Tuning a nanobody against Mycoavidus TonB

The surface this nanobody covers on TonB from Mycoavidus has two parts: a proline-rich loop near the start of the chain, and a neighboring patch of beta strands. All the structures here are models, and computation alone decides whether a mutation strengthens binding, weakens it or leaves it alone.

The target sequence, possibly a single domain of the protein, is: MTTHTIEPSSPPNIAQPNCLLNPPTYPPLSRRREETGTVLISIMIDKHGTIESATIKQSSGFKHLDQAAREAALSSQCRPWLKNGQPIRTTSDIPFIFKLEG

The starting nanobody, 120 residues long, is: QVQLQESGGGLVQPGGSLRLSCTASESNAFIFDMGWYRQISGKERELVARISFFDGSTDYSDSVKGRFTITRDNTKNTVYLQMNSLKRGDTAVYYCNAYILEDYKFENIWGQGTQVTVSS

Predicted structure:
């Protein structure tokens, strides 16, 4: 017996997430090589505020920075978004900025 | 810290047009997006339009879609709201907003507000 599942609509993207971000660890090799940039991470926030997944939407151009940003995103916490008083799954895009202090 | 300087607004007849602008001051903060909210007298502040500083994507409330256009000057931290086909229901105080990320904290920065009045 074959069942057909109606594909759910994508979770809504929240423009201004309410999150407590953990700072990424600046990779020592990247710091020594003076690699800098911004990583845009797409996060999936479940109805409990837990980050289910984090994917790189826009790379910094450096794999070590990208991975550090992803790890920081996954360890961060958000408040769930409420729609009509009910928590829902959402997505958001978060920049992680790697700068070297002069 | 980030400060917003707004301009534009005023009195216009129904069907008319206005253009708002907003410039964010230089700072060490990352501007995630900028846009406008409005507060119609007796109501809560609501989103009008915003634009992402990453990929230029835009978001509009249903009530202004097709009539308002938000754009960004890529050479500075300035956004513009072109408001066409204005209706009396668009009368409100319009607040520029910047959603910034500084020291891994998100903050909303608000302008002082600009009155737009649509009346004959």
């Amino acid at each position: 017996m074959t069942t057909h599942t109606i594909e759910p609509s994508s979770p809504p993207n929240i423009a201004q997430p309410n999150c407590l971000l953990n700072p990424p660890t600046y990779p020592p090799l990247s710091r020594r090589r003076e690699e800098t940039g911004t990583v845009l991470i797409s996060i999936m926030i479940d109805k409990h505020g837990t980050i289910e997944s984090a994917t790189i939407k826009q790379s910094s151009g450096f794999k070590h920075l990208d991975q550090a940003a992803r790890e920081a995103a996954l360890s961060s916490q958000c408040r769930p978004w409420l729609k009509n008083g009910q928590p829902i799954r959402t997505t958001s895009d978060i920049p992680f900025i790697f700068k070297l202090e002069g | 810290q980030v400060q917003l300087q707004e301009s534009g607004g005023g009195l216009v007849q129904p069907g008319g047009s206005l253009r708002l602008s907003c410039t964010a001051s230089e700072s060490n903060a990352f501007i995630f997006d900028m846009g406008w909210y409005r507060q119609i007298s007796g109501k809560e502040r609501e989103l009008v339009a915003r634009i992402s500083f990453f990929d230029g994507s835009t978001d509009y409330s249903d009530s202004v879609k097709g009539r308002f256009t938000i754009t960004r000057d890529n050479t500075k931290n300035t956004v513009y709201l072109q408001m066409n086909s204005l209706k009396r229901g668009d009368t409100a105080v319009y607040y520029c907003n910047a959603y910034i990320l500084e020291d891994y904290k998100f903050e909303n920065i608000w302008g002082q507000g600009t009155q737009v009045t649509v009346s004959s």

Residues are numbered sequentially along each chain, not by an antibody scheme. Each variant is compared with the reference, meaning the best design so far.

What does K105R do in the binder's CDR3 loop? It is predicted to improve binding. Neither lysine nor arginine keeps a steady contact with the target, and both are positively charged. The binder's Asp33 now packs against target Gln16, so the benefit may be indirect, but the contacts do not show how. Arg105 joins the reference.

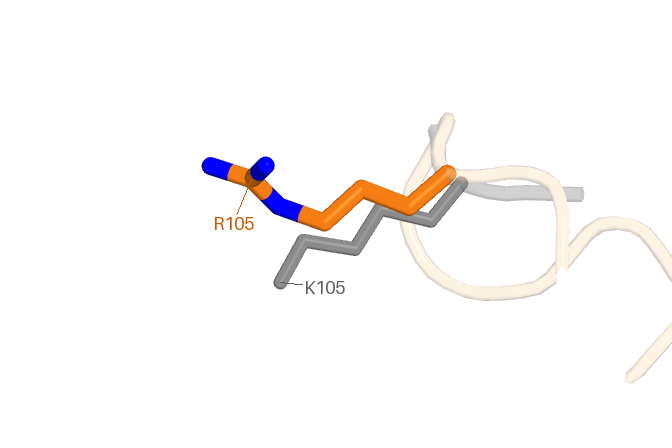
K105R, with the old side chain in gray and the new one in orange; target residues, blue in these close-ups, are too distant to appear. The close-ups each come from a single predicted structure, whose polar contacts are dashed; some don't hold up in repeat predictions, and the text doesn't count them.

How does F54L, in CDR2, fare? The result is a predicted gain. Phe54 rests against target Leu40 and Asp93, while the smaller leucine only grazes them. Lighter contact does not explain the improvement, though it suggests that an aromatic ring is dispensable here. Leu54 is carried forward.

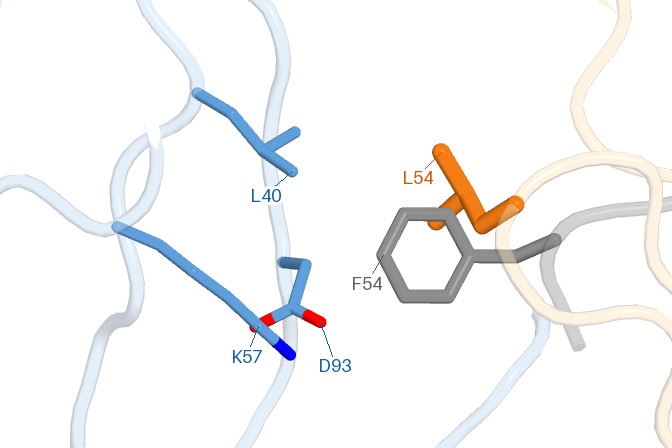
F54L beside target Leu40, Lys57 and Asp93.

What happens with Y99Q in CDR3? It is predicted to impair binding severely. The binder's Tyr99 packs against target Gln16 and hydrogen-bonds to the backbone of Pro17. With glutamine, the model finds no reliable binding arrangement. Glutamine can form hydrogen bonds too, but it probably cannot replace the reach and flat surface of the ring. Tyr99 stays.

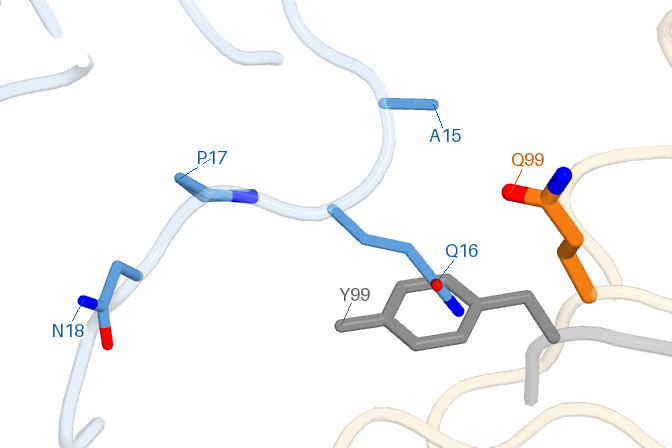
Y99Q near target Ala15, Gln16, Pro17 and Asn18.

And Y104D, further along CDR3? This brings a large predicted loss. Tyr104 lies against target Leu21, Pro23, Pro24 and Phe96 and hydrogen-bonds to the backbone of Ile97. The aspartate variant cannot be placed with confidence. A short, charged side chain is likely a poor partner for such a nonpolar patch, and the reference keeps tyrosine.

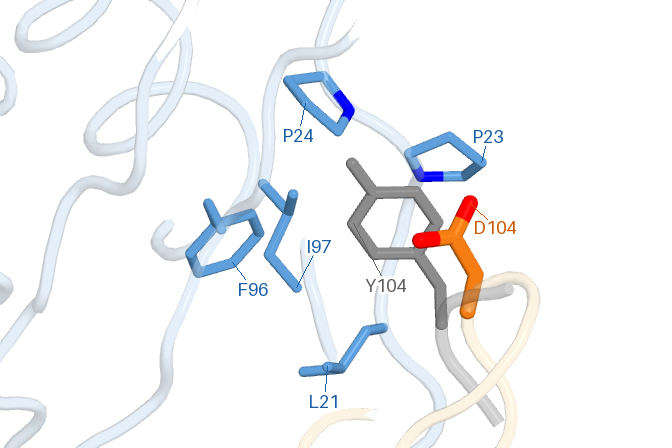
Y104D overlaid on the reference pose, with target Leu21, Pro23, Pro24, Phe96 and Ile97.

What comes of making N28D and F30W together in CDR1? The pair is predicted to improve binding. Asn28 only brushes target Lys99, whereas Asp28 forms a salt bridge with it. Trp30 keeps phenylalanine's contact with target Pro95 and extends to Thr38, and the binder's Phe32 picks up target Ala15. Both the charge pairing and the broader ring could help, and this variant cannot separate them. Both enter the reference.

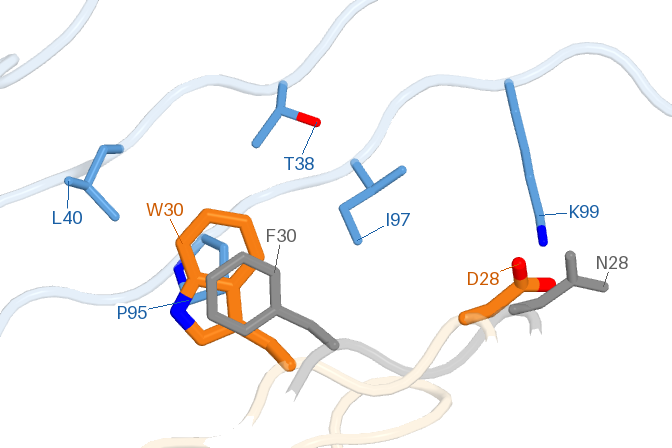
N28D and F30W with target Thr38, Leu40, Pro95, Ile97 and Lys99.

What if W30F restores phenylalanine while Asp28 remains? The prediction is a loss. Phe30 still meets target Pro95 but no longer reaches Thr38, and the binder's Phe32 loses target Ala15 and Ile94. This isolates a contribution from tryptophan, whose larger ring may help seat the rest of CDR1. It does not tell us what Asp28 adds alone. Trp30 is retained.

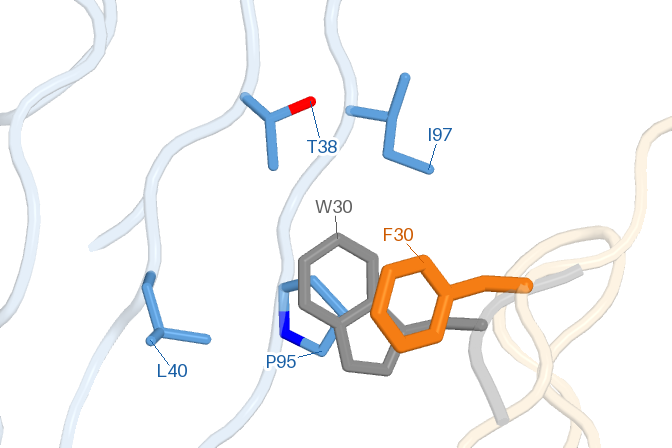
W30F next to target Thr38, Leu40, Pro95 and Ile97.

What is the effect of D33N, which turns a CDR1 acid into its amide? Binding is predicted to suffer. Asp33 packs against target Ala15 and Gln16 and hydrogen-bonds to Gln16. Asn33 trades all this for a hydrogen bond to the Ala15 backbone. Elsewhere, the binder's Trp30 gains target Ile97, but its Asp28 comes close to the like charge of target Glu101. The carboxylate seems the better partner for Gln16, and Asp33 remains.

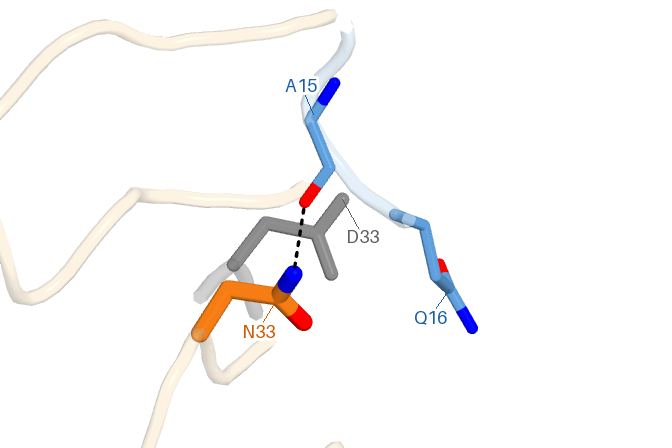
D33N alongside target Ala15 and Gln16.

How does Y99L compare with the reference? It gives a steep predicted loss, and the model no longer settles on a bound pose. Leucine is hydrophobic, but it has no ring to lay against target Gln16 and no hydroxyl to offer the Pro17 backbone. Nonpolar bulk alone appears insufficient, so the mutation is dropped.

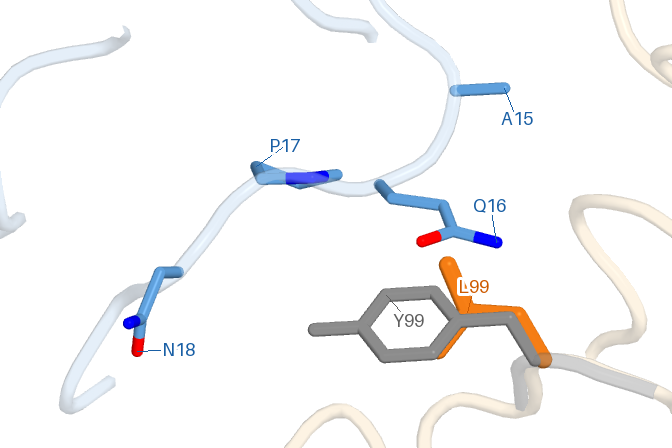
Y99L superimposed on the reference pose, near target Ala15, Gln16, Pro17 and Asn18.

What about L101I, a swap between isomers in CDR3? It is predicted to impair binding sharply. The binder's Leu101 touches both target Leu21 in the loop and Pro95 in the strand, while isoleucine keeps only Leu21. Isoleucine branches closer to the backbone, a shape that may stop it from spanning the two. Leu101 stays.

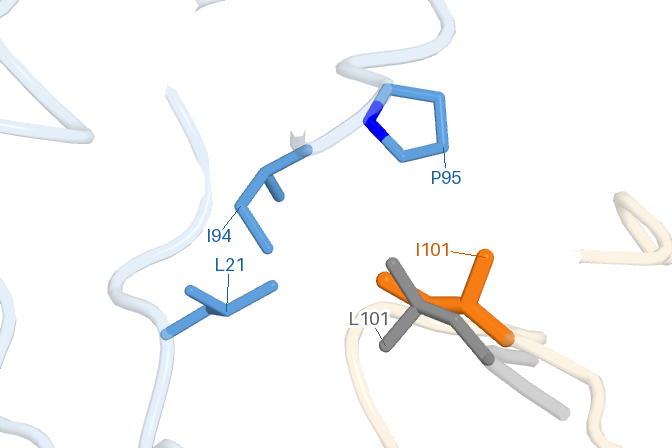
L101I among target Leu21, Ile94 and Pro95.

Where does Y99T leave the design? At a large predicted loss, without a trustworthy pose. Threonine has a hydroxyl, but on a side chain probably too short to reach the backbone of target Pro17 or cover Gln16. Taken with glutamine and leucine, this suggests that the site wants ring, length and hydrogen bonding together. The reference is unchanged.

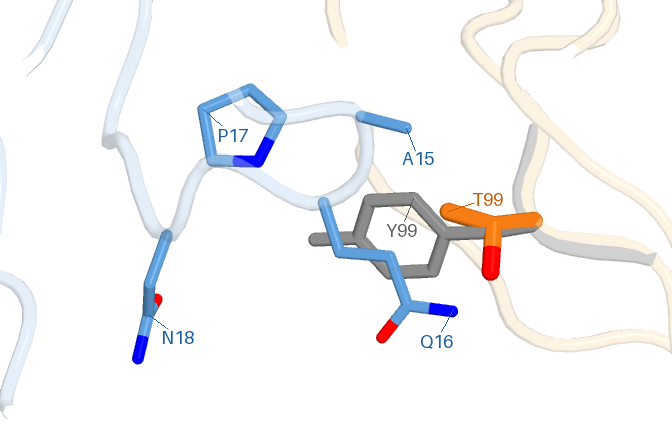
Y99T laid over the reference pose, with target Ala15, Gln16, Pro17 and Asn18.

What does the larger ring of F32W do in CDR1? It is predicted to impair binding heavily. The binder's Phe32 sits among target Ala15, Pro17, Ile94 and Pro95, where loop and strand meet. Tryptophan yields no dependable model of the complex, perhaps because this space is too tight for it. Phe32 is kept.

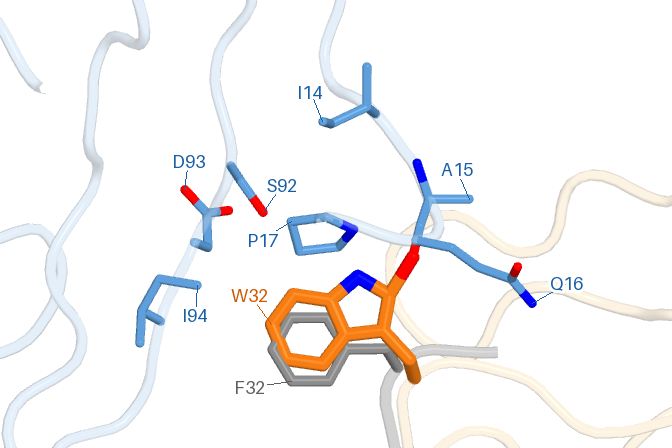
F32W with target Ala15, Pro17, Asp93, Ile94 and their neighbors.

What follows when Y104F removes a single hydroxyl? A predicted loss, though a milder one than with aspartate. Phe104 still packs against target Pro23, Pro24 and Phe96, but the Leu21 contact and the hydrogen bond to Ile97 disappear. The ring apparently does much of the work, with the hydroxyl helping to fix it in place. Tyr104 stays.

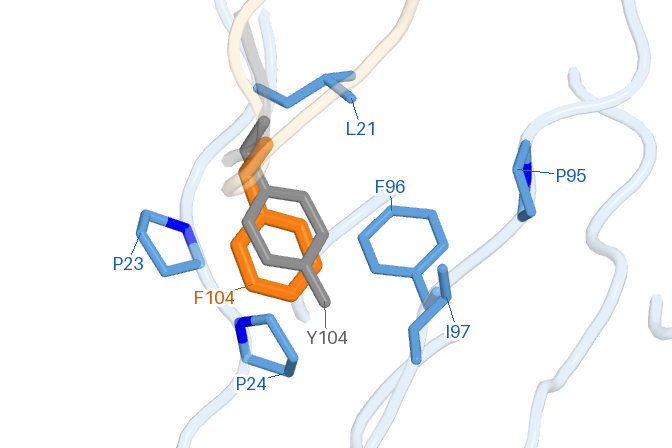
Y104F against target Leu21, Pro23, Pro24, Phe96 and Ile97.

How do F32Q in CDR1 and R50G in CDR2 fare together? They produce a major predicted loss, with no convincing bound arrangement. Glutamine puts a polar group where Phe32 meets four nonpolar target residues. Glycine removes a side chain that only skims target Gln16 but might support the binder's own structure. Either could be responsible, and neither is kept.

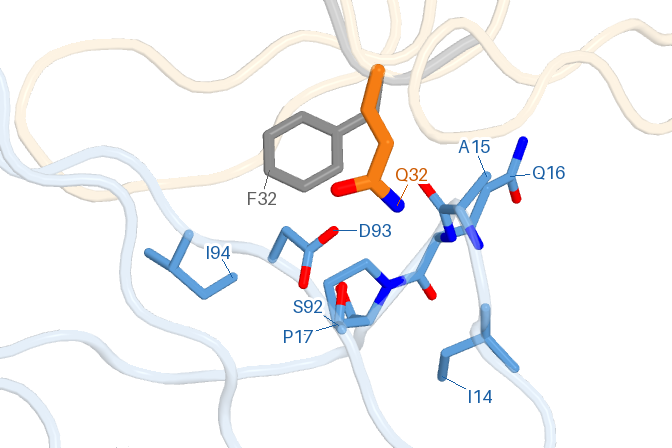
F32Q overlaid on the reference pose, near target Ala15, Pro17, Asp93 and Ile94.

What does F32P do? It is predicted to impair binding greatly. Of phenylalanine's four target partners, proline keeps just a faint touch on Ala15. The binder's Asp33 also loses its hydrogen bond to target Gln16, and its Phe106 loses target Cys19. Proline likely underfills the site and may distort CDR1. Phenylalanine, which seems to fit better than either a larger or a smaller ring, stays.

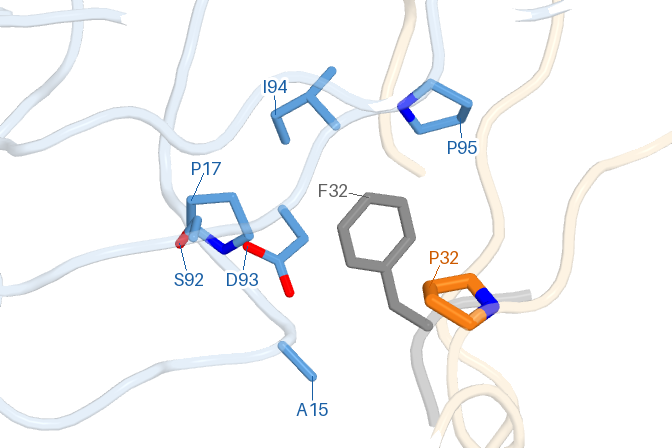
F32P beside target Ala15, Pro17, Ile94 and Pro95.

How does E102I, in CDR3, turn out? It delivers a predicted gain. Neither glutamate nor isoleucine has a lasting target contact, although the binder's Leu54 now packs against target Ala15. Removing a charge or altering the loop's preferred shape might matter, but the contacts leave the cause open. Ile102 becomes part of the reference.

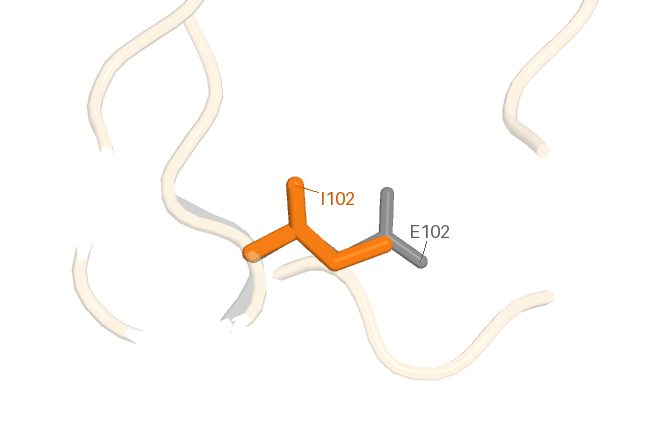
E102I, with no target residue near enough to be drawn.

Does L101I behave differently with Ile102 beside it? No, it is again predicted to impair binding severely. This time isoleucine holds target Pro95 and lets go of Leu21. The binder's Trp30 also loses target Thr38, and its Asp33 and Leu54 both lose Ala15. In both backgrounds isoleucine reaches just one of leucine's two partners, which supports the idea that Leu101 works as a bridge. It is retained.

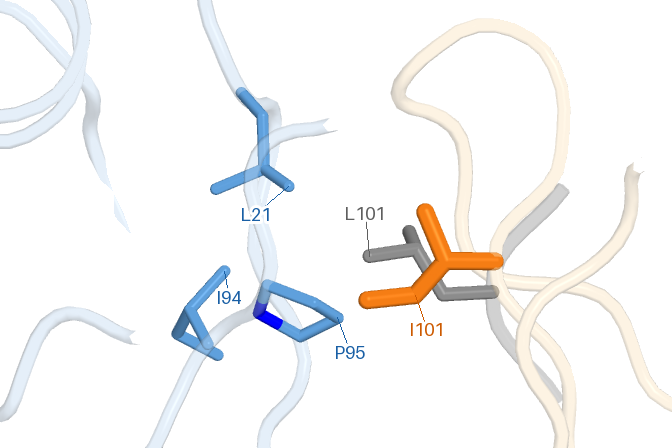
L101I in the Ile102 background, with target Leu21, Ile94 and Pro95.

And what does W30F do in this newer reference? The predicted loss is large, more so than before. Phe30 touches target Pro95 and Ile97 in place of Thr38 and Pro95, while the binder's Phe32, Asp33 and Leu54 all lose target Ala15. Tryptophan again seems to support contacts beyond its own, and it stays.

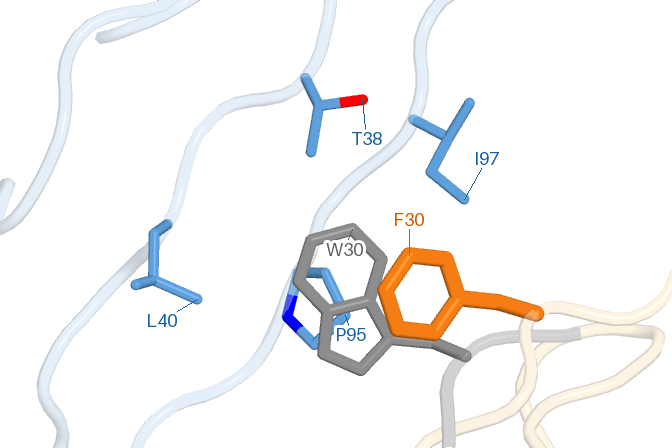
W30F in the Ile102 background, with target Thr38, Leu40, Pro95 and Ile97.

The best design overall carries N28D, F30W, F54L, E102I and K105R. It has a confidently modelled interface and is predicted to bind far better than the starting nanobody.

Its sequence is: QVQLQESGGGLVQPGGSLRLSCTASESDAWIFDMGWYRQISGKERELVARISFLDGSTDYSDSVKGRFTITRDNTKNTVYLQMNSLKRGDTAVYYCNAYILIDYRFENIWGQGTQVTVSS

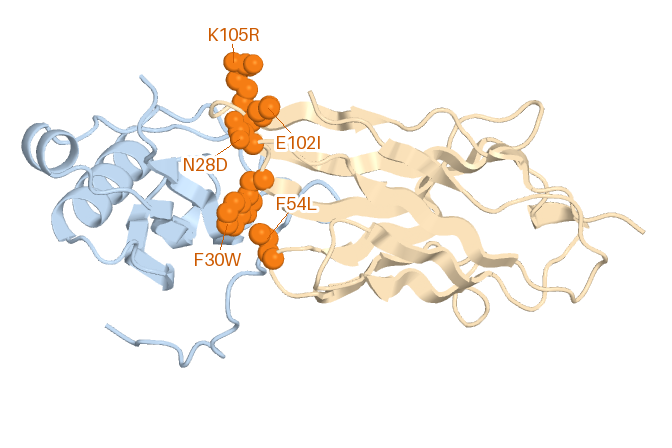
The final complex, with the target in pale blue, the binder in pale orange and the side chains that differ from the start as orange spheres.

For this target, the predictions favor a binder that holds loop and strands together with closely fitted, mostly aromatic side chains. In CDR1, that means Trp30 over target Thr38 and Pro95, Phe32 at the nonpolar junction, and Asp33 hydrogen-bonded to target Gln16. An acid at binder position 28 complements target Lys99, though its separate benefit is untested.

In CDR3, they favor tyrosines at 99 and 104, each supplying ring packing and a hydrogen bond to the target backbone, and Leu101 spanning target Leu21 and Pro95. The binder's Phe106, never varied, adds packing on target Pro17 and Leu21. Leu54, Ile102 and Arg105 are also preferred, for reasons that remain unclear.

The changes to avoid, by these predictions, are replacing either tyrosine, shrinking the ring at 30, putting tryptophan or proline at 32, and even the modest swaps to asparagine at 33 or isoleucine at 101.